# Substitutions in a minibinder against a DUF1579 domain-containing protein

The target is a DUF1579 domain-containing protein from Lacipirellula.

Target sequence: MRLYMIALTAFALMGARTLVRAQEMPELPKPQQEHKWLEQLVGDWEAQIEAQMGPGQPPLKAKATQSSTMLGDRWLVATSDGEMMGQPMTSVLTIGFDPAKEKYVGTFIASCGNELWTYEGQVSTDGKKLVLDTEGPNMMAPGSTAKYRETIEVKDKDHYHFTSSIEGPDGKMVQFMTAEYTRKK

Starting binder sequence: MFKSKEEYKEYAQYAFFGYLYYQFIPRIKDPEIRKKLKKDARFVVEYFKKNGFLELAEFYEKYLKE

Structure prediction before any mutation:
């Protein structure tokens, strides 16, 4: 099961040439509300990251910056730069909405790892929180996979709150990291 | 087996740091920085040993051995 993105691009170009002759090529549907919801995350942000280490231990604190833009009015592309444990770390988060699945979809990659994280999710009924689910390496039992949940909660136009959680053995999600994002001026 | 949600949250946080050290240490080319990271990460291995998670402690210790 392999897909080559270059080959898919070549197919699209060949198809576009044929469609031009037809004159009836459909317009791309306009972005819907779910795509527009992502626009509030656009901009430049400072992040204060915190993870609680345990009783009697100081929390791990880190800082990052994030620059987010919309690709084609449909995809949020968020690039983050920070420092973790004295080392530079960069990451790219993408989020879109797939109308056929009626779900938000996304990916995450980071300079510190080889995993391609893929997400599916929904915005909460009150419209304030995007909840993204994924599976990946189980950090509590290496060699197996675990379910993870990421949340992005919009507090106002200049603040959003991020959490990351892992599914525990009882099936309940356990939060292990938070970040506060403040819009840069 | 965890006795409380708070105990499981603590474990998950330490597992998260173990995972980060696992990702970072092999990518560090500077031997002095790598040595410092290995030293800083000892608390994760010691936490797992103290609390009886010996397989997990052994897994992460491979990257901290000097």
């Amino acid at each position: 099961m392999r897909l080559y993105m270059i080959a898919l691009t070549a197919f699209a170009l060949m198809g576009a040439r044929t469609l031009v002759r037809a004159q009836e090529m459909p317009e791309l549907p306009k972005p819907q509300q779910e795509h527009k919801w992502l626009e509030q995350l656009v901009g430049d942000w400072e992040a204060q990251i915190e993870a609680q280490m345990g009783p009697g231990q100081p929390p791990l604190k880190a800082k990052a910056t994030q620059s987010s833009t919309m690709l084609g009015d449909r995809w949020l592309v968020a690039t983050s730069d920070g420092e973790m444990m004295g080392q530079p770390m960069t990451s790219v988060l993408t989020i879109g909405f797939d109308p056929a699945k009626e779900k938000y979809v996304g990916t995450f990659i980071a300079s510190c790892g080889n995993e391609l994280w893929t997400y599916e999710g929904q915005v909460s009924t009150d419209g304030k929180k995007l909840v993204l689910d994924t599976e990946g390496p189980n950090m509590m039992a290496p060699g197996s996979t675990a379910k993870y949940r990421e949340t992005i909660e919009v507090k106002d136009k200049d603040h959003y709150h991020f959490t990351s959680s892992i599914e525990g053995p009882d099936g309940k999600m356990v939060q292990f990291m938070t970040a506060e994002y403040t819009r840069k001026k | 087996m965890f006795k409380s949600k708070e105990e499981y949250k603590e474990y998950a946080q330490y597992a998260f740091f173990g995972y980060l050290y696992y990702q970072f240490i092999p990518r560090i080319k500077d031997p002095e920085i790598r040595k410092k990271l290995k030293k800083d990460a000892r608390f994760v291995v010691e936490y797992f040993k103290k609390n009886g998670f010996l397989e997990l402690a052994e897994f992460y210790e491979k990257y901290l051995k000097e």

All structures and binding effects described here are predicted rather than measured, and experiments could show something different.

## Binder helix 1 and the surface around target Met140

Versus the starting design, the Y8F/A12V variant is predicted to bind better, and it becomes the parent. Binder Phe8 keeps the tyrosine's contacts with target Met140, Gly168, Pro169 and Val174 but gives up a hydrogen bond to the Glu167 backbone. Binder Ala12 only grazes the target, whereas Val12 rests against target Ile166, Val174 and Phe176. Better filling of this nonpolar patch is a plausible cause, although neither substitution is tested alone.

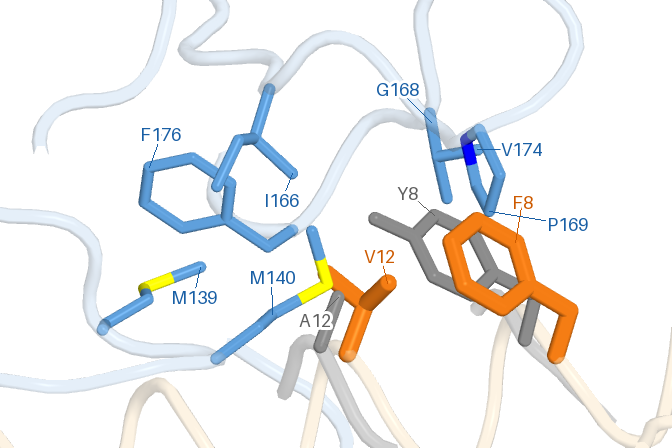
Y8F and A12V near target Met140, Ile166, Pro169, Val174 and Phe176, with old side chains in gray, new ones in orange and target residues in blue. Dashes in these pictures mark polar contacts in a single prediction; the description keeps to bonds found in a majority of the models.

Judged against the parent, the A15S/Y21E/L56F variant's predicted hold on the target is far looser. No reliable complex emerges, so only the old contacts offer clues. Binder Ala15 lies against target Met139 and Met140, and binder Tyr21 against target Met85, all nonpolar partners that may tolerate serine or glutamate poorly. Phenylalanine may also crowd the site of binder Leu56, beside target Met140 and Pro142.

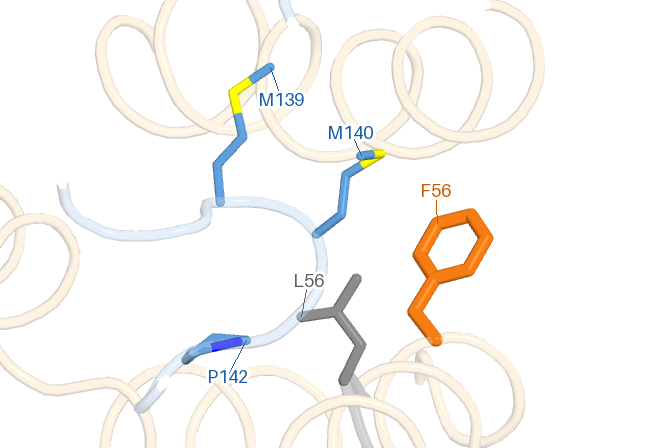
L56F, overlaid on the parent's pose, beside target Met139, Met140 and Pro142.

The computed affinity of the F8N variant, set against the parent, comes out behind. Binder Asn8 touches target Asp170 and hydrogen bonds to it, but the ring's contacts with target Met140, Gly168, Pro169 and Val174 disappear. Binder Val12 also loses target Phe176. The new polar contact apparently cannot repay the loss of buried nonpolar surface.

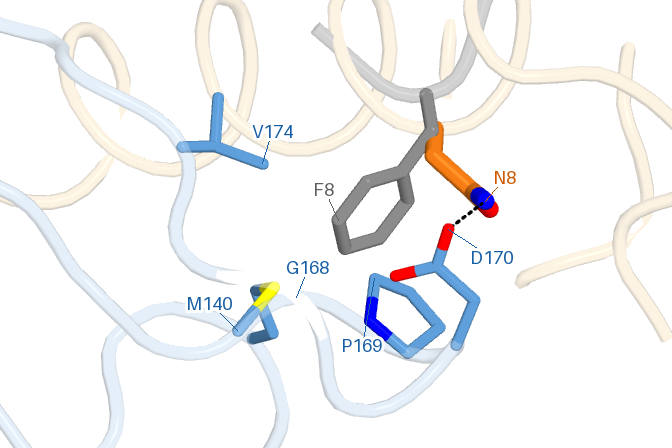
F8N with target Met140, Gly168, Pro169, Asp170 and Val174.

## Contacts around target Met53, Met84 and Pro142

The F17N/F24R variant is expected to associate with the target less readily than the parent. Binder Phe17 spans target Ala51, Met53 and Leu60, of which Asn17 retains only Met53. Binder Arg24 still meets target Met84 and forms a hydrogen bond to the Cys112 backbone, but lacks the phenylalanine's contact with target Met89. Both substitutions take a ring off a hydrophobic surface, and either could account for the decline.

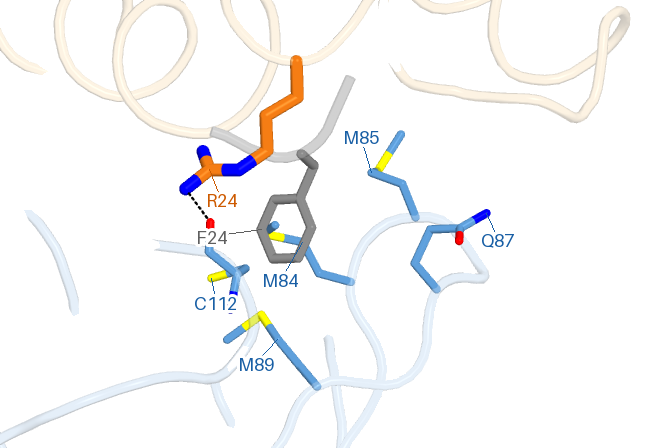
F24R among target Met84, Met85, Gln87, Met89 and Cys112.

The R27Y/L56W/F59Y variant's predicted affinity for the target decreases sharply, and its binding position is uncertain. In the parent, binder Arg27 touches target Cys112, while binder Leu56 and Phe59 share target Pro142. Tryptophan may be too bulky here, which would fit the earlier variant containing L56F, but the accompanying substitutions leave both cases open.

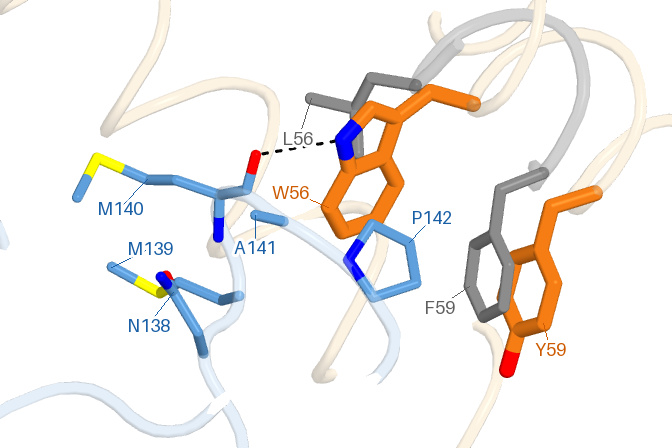
L56W and F59Y beside the target segment from Asn138 to Pro142.

Versus the parent, A15Y/I33F is predicted to bind far worse, with no well-defined complex. Binder Ala15 already reaches target Met139 and Met140 with only a methyl side chain, so a tyrosine probably lacks room. Binder Ile33 merely brushes target Gln87, although replacing it could disturb the binder's own fold.

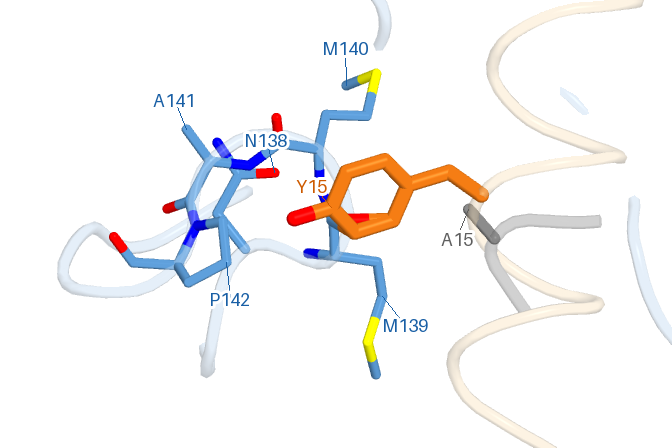
A15Y next to target Asn138, Met139, Met140, Ala141 and Pro142.

Judged against the parent, the L20M variant's modelled hold is neither noticeably firmer nor looser, so leucine stays. Binder Leu20 contacts target Met85, and Met20 reaches target Met84 as well. The two side chains are similar in size and both hydrophobic, which may explain why either serves. An added contact need not bring a predicted gain.

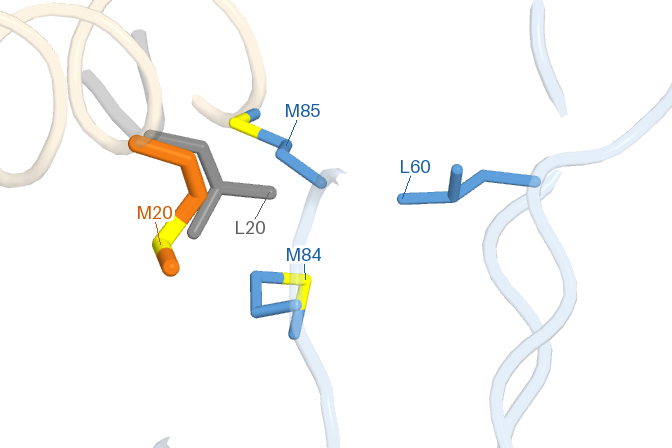
L20M with target Leu60, Met84 and Met85.

## Sites facing target Ile166, Gln87 and Cys112

The predicted affinity of the V12I variant comes out far behind that of the parent. Binder Val12 fits against target Ile166, Val174 and Phe176, but with isoleucine the binder can no longer be placed reliably. The only difference is one methylene group, which suggests a tight limit on size or shape at this position.

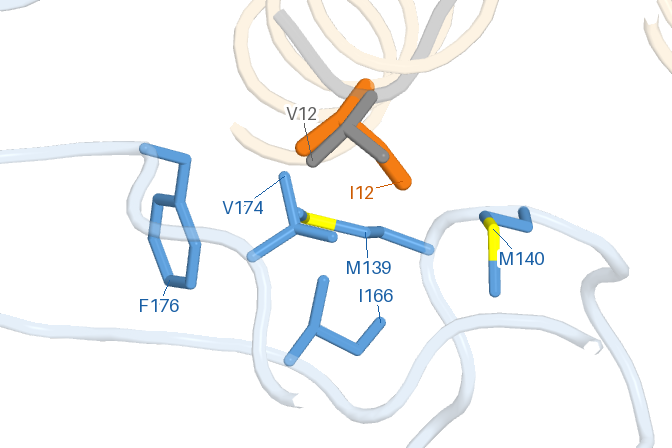
V12I amid target Met139, Met140, Ile166, Val174 and Phe176.

The I28L/L37M variant is expected to associate much less readily than the parent, and it yields no dependable bound structure. In the parent, binder Ile28 sits in a loop against target Gln87, and binder Leu37, on helix 2, scarcely reaches target Met85. These modest contacts do not explain so large an effect from two conservative substitutions.

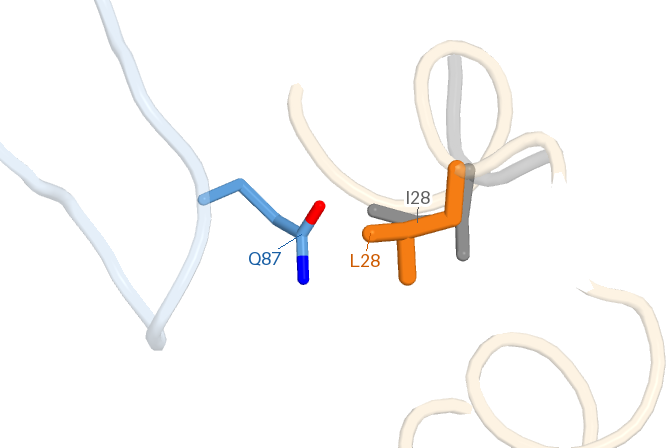
I28L, superimposed on the parent's pose, beside target Gln87.

With Q23M, computed affinity for the target increases, and this variant becomes the parent. Binder Gln23 only skims target Cys112 and Gly113, whereas Met23 settles against Cys112. A flexible nonpolar side chain probably suits the cysteine better than an amide does. Elsewhere, binder Leu37 gains contact with target Met85, while binder Gln13 loses its hydrogen bonds to the backbone of target Gln52 and Phe176.

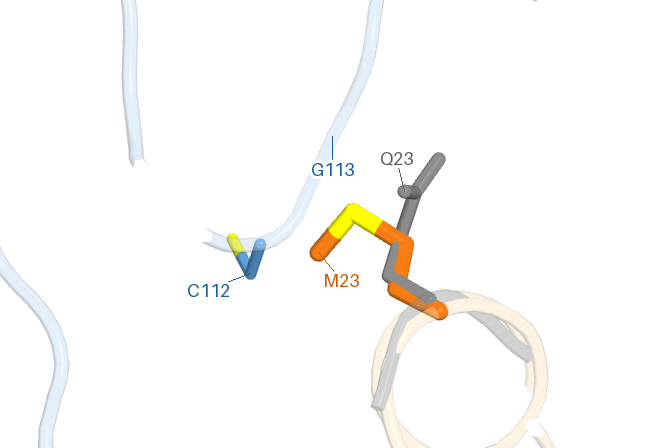
Q23M facing target Cys112 and Gly113.

## The target loops at Gly54, Asp170 and their surroundings

Versus the new parent, Q13E/I28L is predicted to bind worse. Binder Glu13 keeps the contacts with target Gln52 and Met53 and adds a hydrogen bond to the Gly54 backbone, while binder Leu28 touches target Gln87 as isoleucine does. The contacts thus give no clear reason. Partly burying a charge could be costly, or leucine could suit the binder loop poorly, since both variants carrying I28L fall behind.

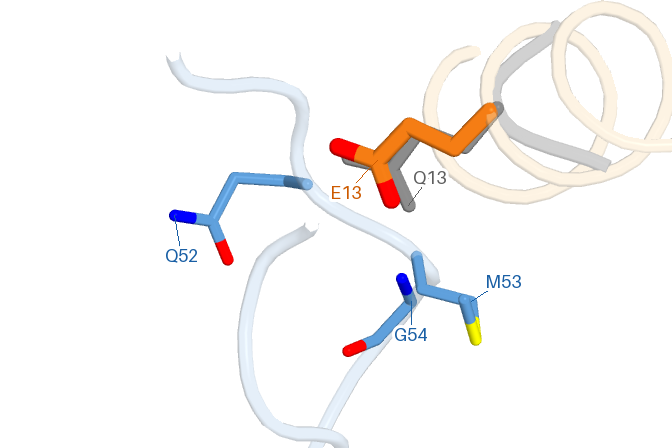
Q13E alongside target Gln52, Met53 and Gly54.

Judged against the parent, the M1R/F8R/F16V variant's predicted hold is looser. Binder Arg8 leaves the patch covered by Phe8 and forms a salt bridge with target Asp170, close to the like charge of target Lys172. Binder Val16 keeps target Met139 and Phe176 but loses the ring's reach to Ala51 and Met177. Binder residue 1 makes no consistent contact in either form, so lost aromatic packing is the likelier cause.

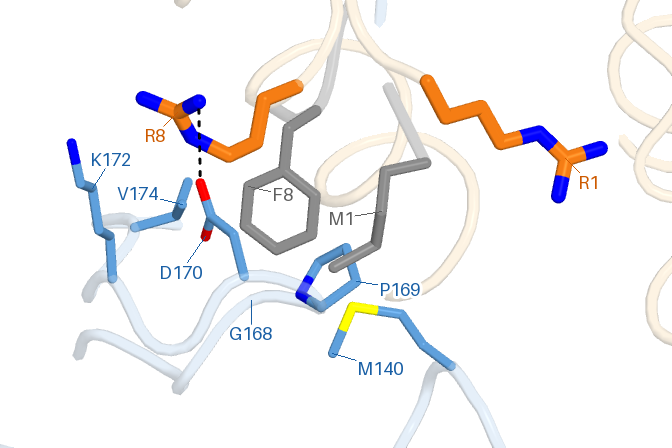
F8R and M1R, shown with target Met140, Pro169, Asp170, Lys172 and Val174.

The computed affinity of the Y11T/Q13P variant, set against the parent, comes out ahead, and both substitutions are carried forward. Binder Thr11 stays against target Met140 but loses the tyrosine's hydrogen bond to that residue's backbone. Binder Pro13 keeps target Met53 and releases Gln52. New contacts appear nearby, where binder Phe2, Lys5 and Phe8 meet target Met140, Asp170 and Ile166, respectively. Proline usually strains a helix, but here the pair may reseat the start of helix 1 favorably.

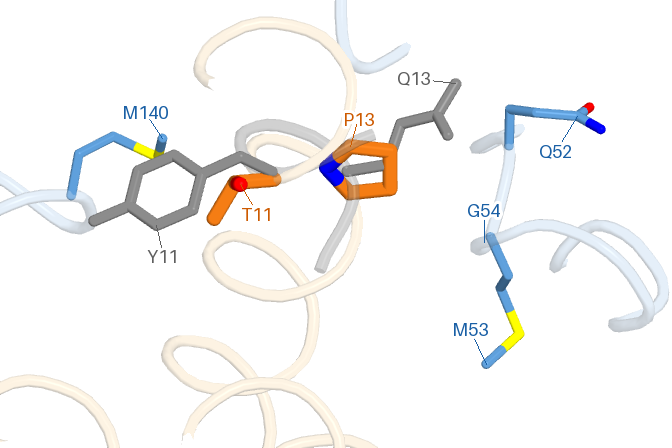
Q13P and Y11T with target Gln52, Met53, Gly54 and Met140.

The F8K/K9H/F59G variant is expected to associate far less readily than this parent, and its placement on the target is unresolved. Lysine replaces the binder's Phe8 ring on the patch around target Met140, Ile166 and Val174, echoing the earlier polar replacements. Glycine removes a binder side chain that touches target Pro142 and may weaken helix 3, while K9H alters a neighbor of target Val174. Their individual effects cannot be separated.

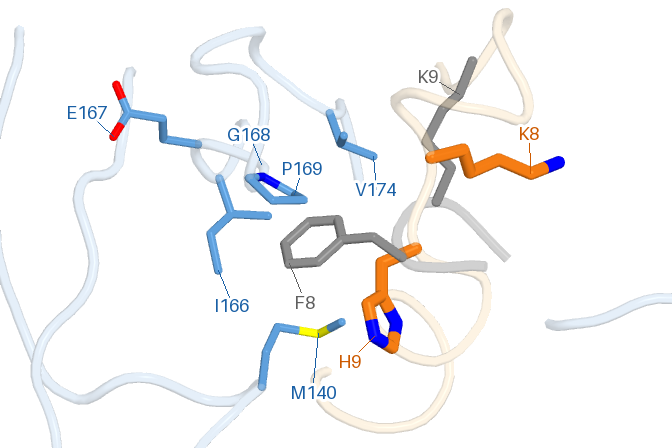
F8K and K9H, overlaid on the parent's pose, near target Met140, Ile166, Pro169 and Val174.

The K5A/I28S/Y63F variant's predicted affinity increases, and all three substitutions are kept. Binder Ser28 hydrogen bonds to target Gln87, where isoleucine offers only packing. Binder Ala5 touches target Asp170 as lysine does, and binder residue 63 has no persistent target contact before or after. Binder Leu37 also gains contact with target Met85. A polar partner for the glutamine is a reasonable explanation, but no variant isolates it.

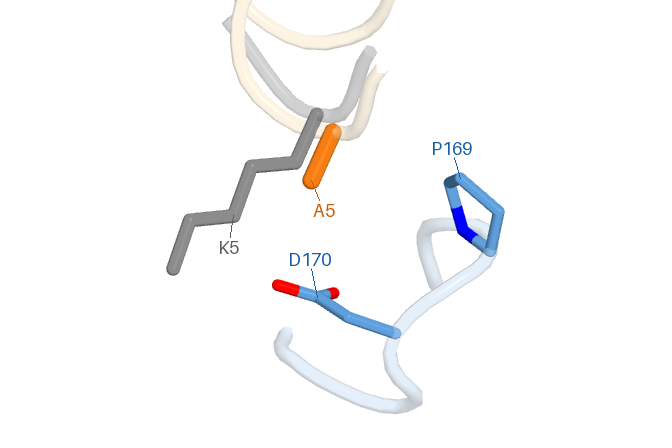
K5A beside target Pro169 and Asp170.

## The whole interface

The best design carries K5A, Y8F, Y11T, A12V, Q13P, Q23M, I28S and Y63F. It is predicted to bind far better than the starting design, and its interface is modelled with confidence.

Final binder sequence: MFKSAEEFKETVPYAFFGYLYYMFIPRSKDPEIRKKLKKDARFVVEYFKKNGFLELAEFYEKFLKE

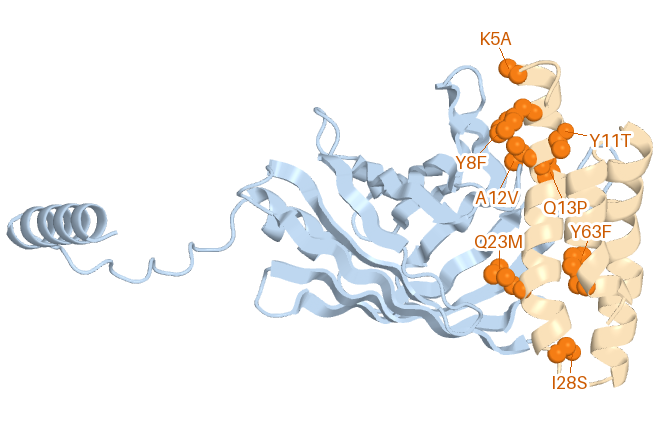
The final complex, with the target in pale blue, the binder in pale orange and side chains that differ from the start as orange spheres.

The predictions favor a hydrophobic face on binder helix 1, laid across a methionine-rich target surface. Binder Phe8 covers the patch around target Pro169 and Val174, Phe16 reaches target Phe176 and Met177, Phe17 meets target Met53 and Leu60, and Phe24 lies among target Met84, Met85 and Met89. The case for a ring is clearest at position 8, as the others are replaced only in combination.

Between these rings, size appears to matter. The predictions favor valine over isoleucine at binder position 12 and methionine over glutamine at 23, and they accept leucine or methionine at 20. Alanine remains the safest choice at 15. Binder Thr11 with Pro13, and Ser28 with Ala5 and Phe63, are supported only as groups.

The main thing to avoid is trading the binder's interface rings for polar or charged side chains, even when a hydrogen bond or salt bridge results. Extra bulk beyond valine at position 12 is also disfavored, and the combined variants suggest similar caution with aromatic residues at 15 and 56 and with leucine at 28.